Side-chain replacements in a minibinder against a cupin protein

The target is a mannose-6-phosphate isomerase-like protein (cupin superfamily) from Bacteroidota, possibly one domain of it: MKQENAYWVLGHKVEPHQPSGDYDMVVGETPKGVPGPPPHHHDKYNEVFFVLEGQMDFMVNGKVQRLKAGESIDITPGTVHTFSNSGDKACRWLNLHSPKGFLSFFEAFGVPQNEEGAVERSAKPEVIRAVIEKCSHYDMHLAPQPASST

The starting design is a 91-residue minibinder: MSVEEEFIEILEEIYEIIKSSPELDEKMLKIIRELIDEVSRSDWFDENKEALKLAILIRVRLYYLIAAGGKVDKNDPNLQEILKKIEEILS

The two are predicted to dock like this:
């Protein structure tokens, strides 16, 4: 297959594959202790996670489920979700978004793995703030938070 | 000590960290996340979904609060919500 590069996105390693169908597919790795993105939903994407190794805790519409290797979770449009790896090793997973298009988020905020300091740079506070400010351009809509007093 | 007892002690510690400081910085938030991460690996959480939900929320929300604004005022509505959920479990 024609897999060329991986990216570090918010502390997660993602390795895009290039399927010809109407979906984006990535193989990812979440190091021990790394949290998922802020709780969010997509307006148009169906999303699947399939755990390949390790475990991952998912919160989907406020309900929680711990997935282990061989297990999957389907996330439909409008469904608020996030996840966290509180296991003792990295979690490897397969992720699909359909229709095709969400790869652009990984490309926009990813740091190519061959760059110096890629892991750390992918999760710097300024990068995280940029994601929070701009993620809606990629159909990633953060769950509402109470008004800040800062 | 059981996992449940350990979780309760960790929640009490997190509660005190938030209540005793007028602001929480990255160092304090890292301590809180490490405490939760240490206990949440247990299979006990497979059968204790409210505890797991709180663990996920603490880890994810506090991380992004500090990243978005640096220090977080202890009266921040998101921190107050976390304190309320801890109180519900400890009650």
């Amino acid at each position: 297959m024609k897999q060329e590069n991986a990216y570090w996105v918010l502390g997660h390693k993602v390795e895009p594959h290039q399927p010809s169908g109407d979906y984006d597919m990535v193989v990812g790795e979440t190091p021990k202790g790394v949290p998922g993105p802020p709780p969010h939903h997509h307006d148009k994407y169906n999303e699947v996670f399939f755990v390949l190794e390790g475990q991952m805790d998912f919160m989907v519409n406020g309900k929680v489920q711990r997935l282990k290797a061989g297990e999957s979770i389907d996330i439909t449009p409008g469904t608020v979700h996030t996840f966290s790896n509180s296991g003792d090793k990295a979690c490897r997973w397969l992720n699909l978004h359909s229709p095709k298009g969400f790869l652009s988020f990984f490309e926009a905020f990813g740091v190519p793995q061959n760059e110096e300091g890629a892991v750390e740079r992918s999760a710097k506070p300024e990068v995280i703030r940029a994601v929070i400010e701009k993620c809606s351009h990629y159909d990633m809509h953060l769950a509402p938070q109470p008004a800040s007093s800062t | 000590m059981s996992v449940e007892e350990e979780f309760i002690e960790i929640l009490e510690e997190i509660y005190e960290i938030i209540k005793s400081s007028p602001e929480l910085d990255e160092k304090m938030l890292k301590i809180i996340r490490e405490l939760i991460d240490e206990v949440s690996r247990s299979d006990w959480f497979d059968e204790n979904k409210e505890a797991l939900k709180l663990a996920i929320l603490i880890r994810v929300r506090l991380y992004y609060l500090i990243a978005a604004g640096g220090k977080v005022d202890k009266n921040d509505p998101n921190l107050q919500e976390i304190l309320k959920k801890i109180e519900e479990i400890l009650s």

The site on the target includes a strand surface (D57, M59, V64, R66 and T82 to S84), a loop rich in glycine and proline (G33 to P39), a helix bearing I128 and R129, and loops around S86 and P146. The binder meets it mainly with helix 4. All structures and outcomes here are computed, and none has been confirmed by experiment. The starting design is the first lead.

Round 1. Y64->M, in binder helix 4, sends computed binding far down. The tyrosine hydrogen-bonds to the backbone of target G36 and lies against target G36, P37, P38 and I128. With methionine, no reliable complex is predicted. A flexible chain probably cannot substitute for a flat ring carrying a hydroxyl, and Y64 stays.

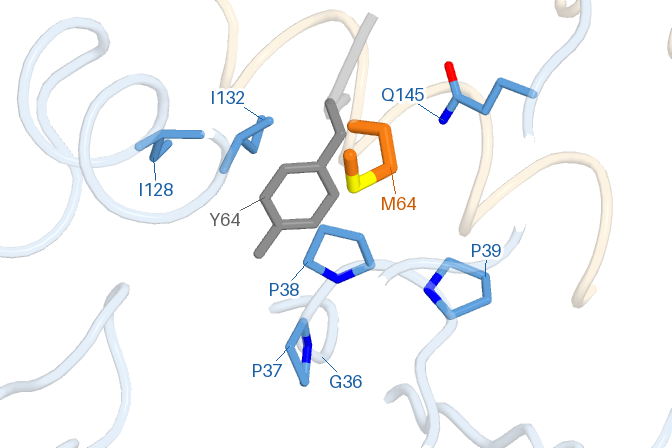
Y64->M overlaid on the earlier pose near target G36, P37, P38 and I128, with the old side chain gray, the new one orange and target residues blue. Here and below, any dashes link polar atoms that lie close in one sampled model; the text follows the consensus of the predictions, so the two can differ.

Round 2. D37->N, in helix 2, leaves computed binding about level. The aspartate only grazes target G33, whereas the asparagine, whose amide can donate a hydrogen bond, forms one to that residue's backbone. Binder V60 and Y63 gain contact with target P39 and P38, respectively, while binder R59 loses its packing against target G33. These shifts may cancel, and the replacement is not kept.

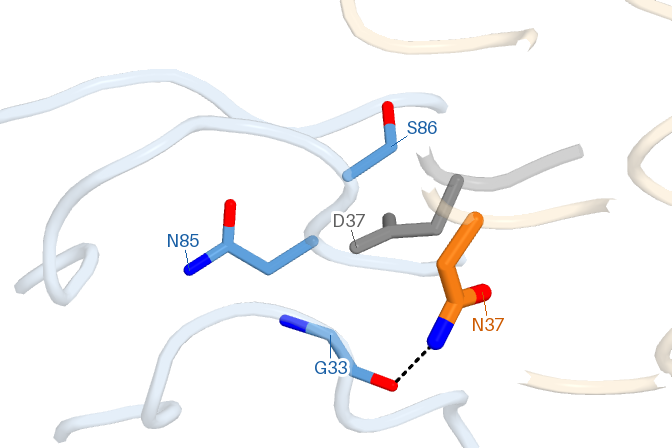
D37->N beside target G33, N85 and S86.

Round 3. N78->V, in helix 5, comes out ahead in the prediction. Both side chains merely brush target Q145 and P146. Elsewhere, binder R41 gains a hydrogen bond to the backbone of target G87, and binder K53 loses its packing against target G62. The local contacts do not explain the gain, though a nonpolar group may sit better near a proline. This design becomes the current lead.

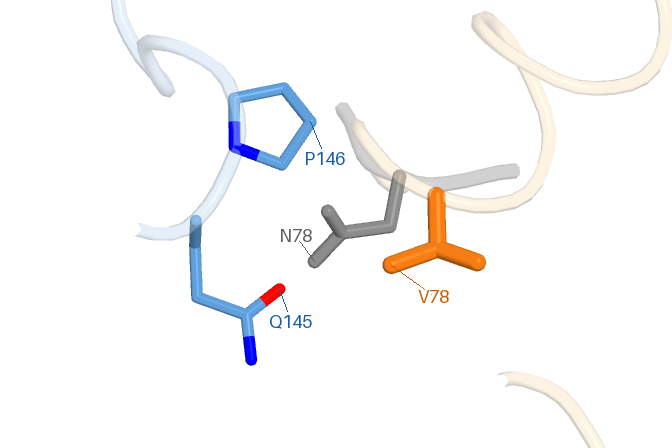
N78->V near target Q145 and P146.

Round 4. A55->Y, in helix 4, is computed to be unfavorable. The alanine has no lasting contact with the target. The much larger tyrosine reaches target S86, but the hydrogen bond from binder R41 to target G87 disappears. In this background the new contact may not repay the disturbance nearby, so the current lead stands.

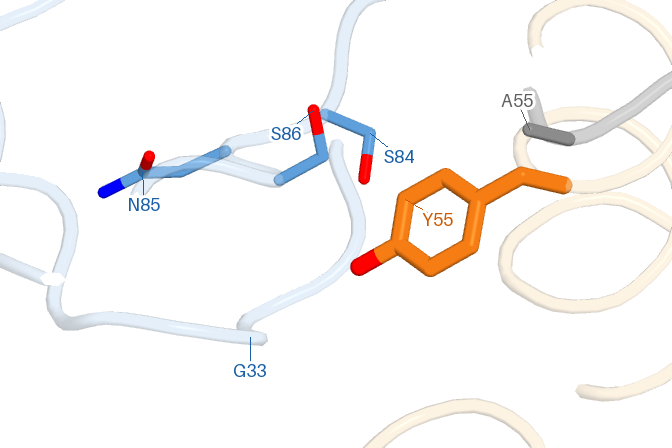
A55->Y facing target S84, N85 and S86.

Round 5. With R59->M, in helix 4, computed binding goes down sharply. In the current lead, the arginine rests against target G33 and S86 and hydrogen-bonds to target S84 and the backbone of N85. The variant yields no trustworthy pose. Methionine offers a long chain but no hydrogen-bond donors, which suggests that this polar patch needs the arginine's head group. R59 is retained.

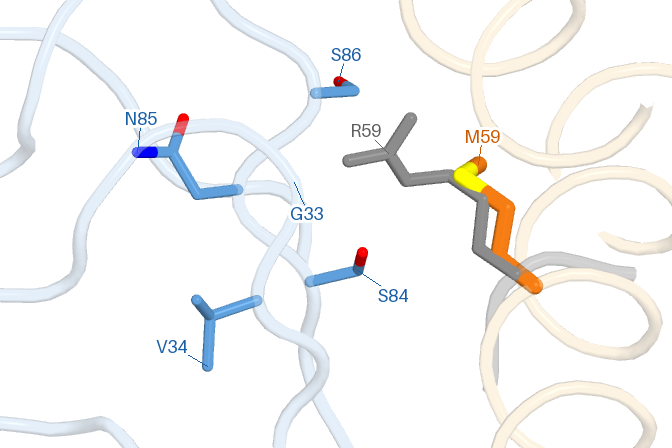
R59->M among target G33, S84, N85 and S86.

Round 6. P77->L, in helix 5, comes out behind in the prediction. The proline sits against target P146, while the leucine meets target P144, as binder V78 now does too. Binder I56 gains target S84, but binder S40 and R41 lose their hydrogen bonds to target R66 and G87. Giving up the rigid proline may shift how the whole binder sits. P77 stays.

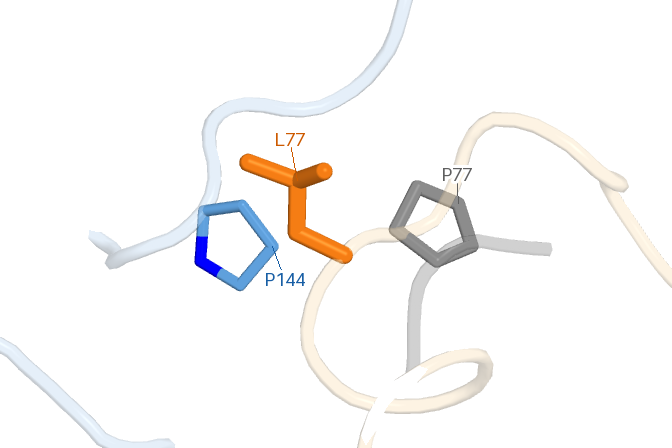
P77->L near target P144, with the old binder overlaid on the new pose.

Round 7. Computed binding goes down with V78->A. The valine's light touch on target Q145 and P146 gives way to no consistent contact at all. Since valine outranks both asparagine and alanine, this spot in helix 5 may favor some nonpolar bulk, although the contacts are thin evidence. The current lead keeps V78.

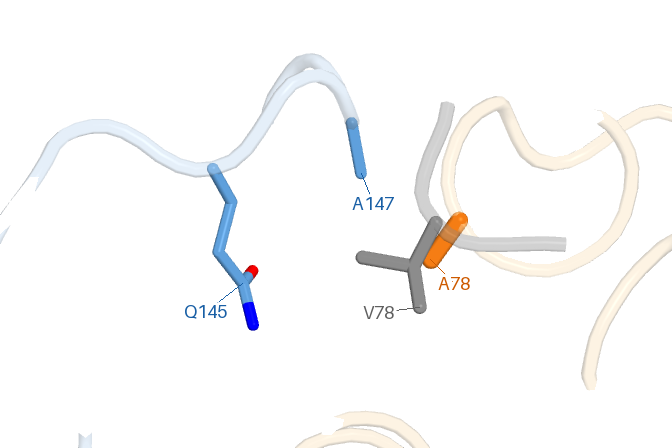
V78->A near target Q145 and A147.

Round 8. Y64->F is computed to be strongly unfavorable. Phenylalanine keeps the ring that lay along target G36 to P38 and I128, but lacks the hydroxyl, and the complex can no longer be placed with confidence. The hydrogen bond to the backbone of target G36 is the likely missing piece. The tyrosine remains.

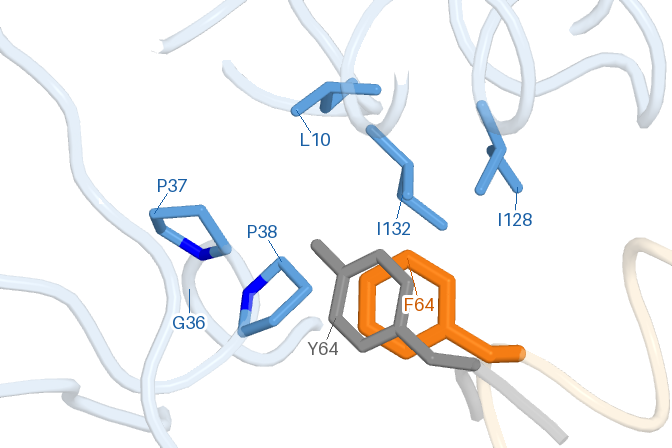
Y64->F beside target G36, P37, P38 and I128.

Round 9. L52->M, in helix 4, makes computed binding go up. Methionine lies against the same target residues as leucine: D57, V64 and Q65. Binder A68 gains a backbone hydrogen bond to target R129, while binder D46 loses its salt bridges to target R66 and K68, and binder R41 its bond to target G87. The contacts give no clear cause, but an unbranched chain may fit the strand surface better. The current lead now carries V78 and M52.

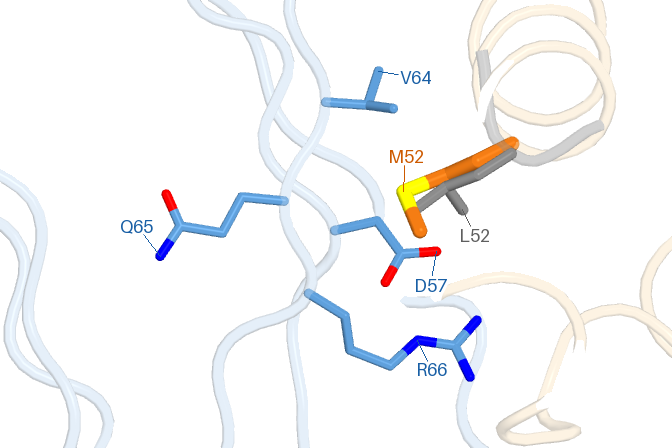
L52->M against target D57, V64, Q65 and R66.

Round 10. Y64->F, now alongside M52, comes out far behind in the prediction. This time there is a pose: the ring touches target P38, I128 and I132, but loses P37 and the hydrogen bond to G36. Binder M52, K53 and R61 also lose contacts, and binder R41 comes near the like-charged target K32. Again the hydroxyl appears to hold the ring against the loop, and the replacement is dropped.

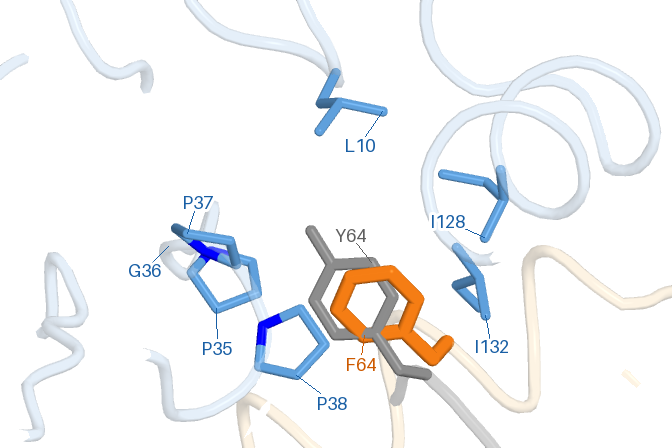
Y64->F with target G36, P37, P38, I128 and I132.

Round 11. F45->H, in helix 3, lowers computed binding steeply. The phenylalanine has only a glancing contact with target R66, yet the histidine variant has no dependable pose. So light a contact does not account for the loss. The large nonpolar ring may support the binder's own fold in a way that a smaller, polar ring cannot. F45 is kept.

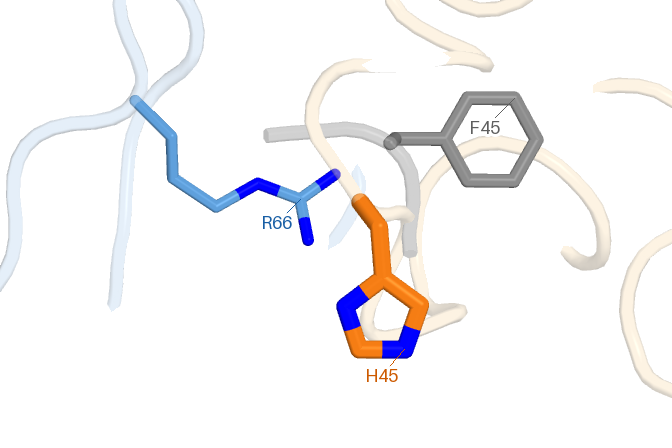
F45->H overlaid on the earlier pose, near target R66.

Round 12. S40->V, in helix 2, is computed to be highly unfavorable. The backbone hydrogen bond to target R66 survives, and the valine adds contact with target S86. Binder A67 gains target I128, but binder Y63 loses it, and binder M52 leaves target D57. A branched side chain here may nudge helix 4 out of place, though these shifts explain the size of the drop poorly. The current lead is unchanged.

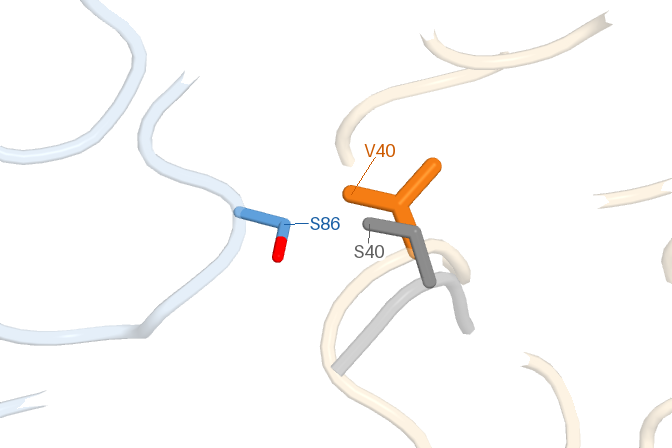
S40->V next to target S86.

Round 13. A55->Y, on the lead that carries M52, comes out ahead in the prediction. Where alanine makes no regular contact, the tyrosine now covers target S84 as well as S86. Binder F45 reaches target S86, binder V60 meets target P35, and binder D46 regains its salt bridge to target R66, although binder S40 and R41 lose their backbone bonds to that arginine. Only L52->M separates this background from that of round 4, so the methionine seems to permit a pose that suits the ring. Y55 joins the current lead.

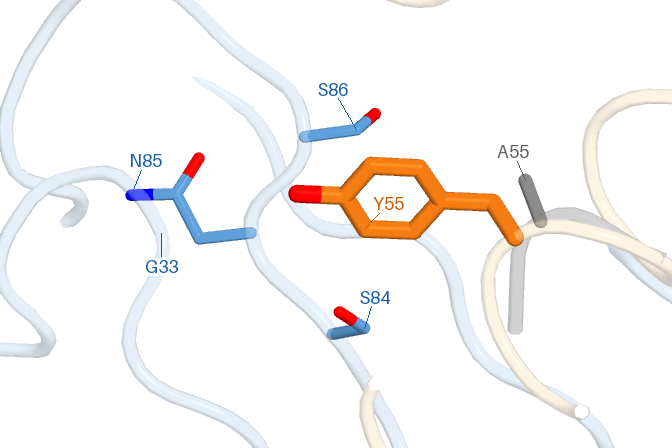
A55->Y, in the M52 background, facing target S84, N85 and S86.

Round 14. Computed binding goes far down with F45->I. The phenylalanine now rests on target S86, whereas isoleucine only skims target R66. Binder K49 and I56 gain contacts on the target strands, but binder Y55 loses target S84, binder V60 loses target P35, and binder R61 loses its hydrogen bond to target Q145. Taken with round 11, this suggests that neither a ring nor nonpolar character is enough alone. F45 stays.

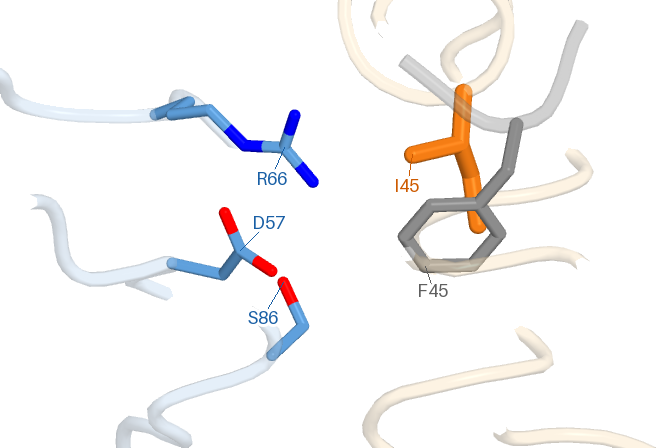
F45->I with target D57, R66 and S86.

Round 15. L65->Y, in helix 4, falls far behind in the prediction. The leucine is just within reach of target Q145, and the tyrosine makes no stable target contact. Binder D46, K49 and I56 gain contacts with the target strands, while binder F45 and Y55 lose target S86 and S84, respectively. The effect is probably indirect, with the added bulk altering the binder's own packing. L65 is retained.

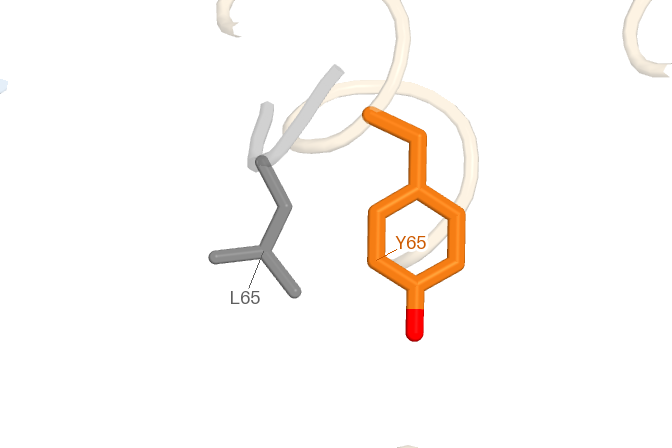
L65->Y with the old binder overlaid on the new pose and no target residue close enough to draw.

Round 16. V60->S, in helix 4, is computed to be very unfavorable. The valine sits against target P35. Serine trades this for hydrogen bonds to the backbone of target G36 and F83, and binder R61 loses its bond to target Q145. Nonpolar contact with the proline seems to be worth more here than added polar bonds, so V60 stays.

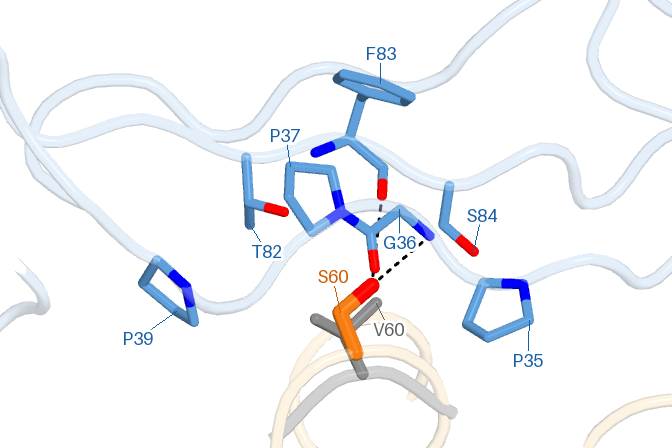
V60->S among target P35, G36, P39 and F83.

The best design is the lead from round 13, which carries N78->V, L52->M and A55->Y. It comes out far ahead of the start in the prediction, with a confidently modelled interface.

Its sequence is: MSVEEEFIEILEEIYEIIKSSPELDEKMLKIIRELIDEVSRSDWFDENKEAMKLYILIRVRLYYLIAAGGKVDKNDPVLQEILKKIEEILS

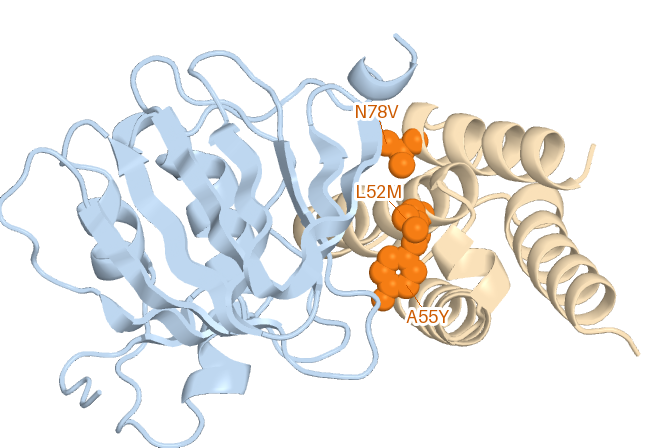
The final complex, with the target pale blue, the binder pale orange and the side chains that differ from the start as orange spheres.

Against this target, the predictions favor a binder whose helix 4 spans the proline-rich loop and the strands. At the loop, they favor tyrosine at binder position 64, with its ring on target P37, P38 and I128 and a hydrogen bond to G36. They also favor arginine at 59, bonding to the target backbone, and a nonpolar valine at 60 against target P35. On the strands, methionine is preferred at binder position 52, and tyrosine at 55 helps only in its company. Phenylalanine at 45, proline at 77 and valine at 78 are favored around the edge. Binder K53, I56, R61, Y63, A67 and the D46 salt bridge also contribute contacts, but were never varied.

The predictions argue against removing the polar groups at binder positions 59 and 64, putting serine at 60, exchanging the phenylalanine at 45, or adding bulk at 40 or 65. They do not reliably reward an extra hydrogen bond, and a residue that hardly contacts the target can still be costly to replace.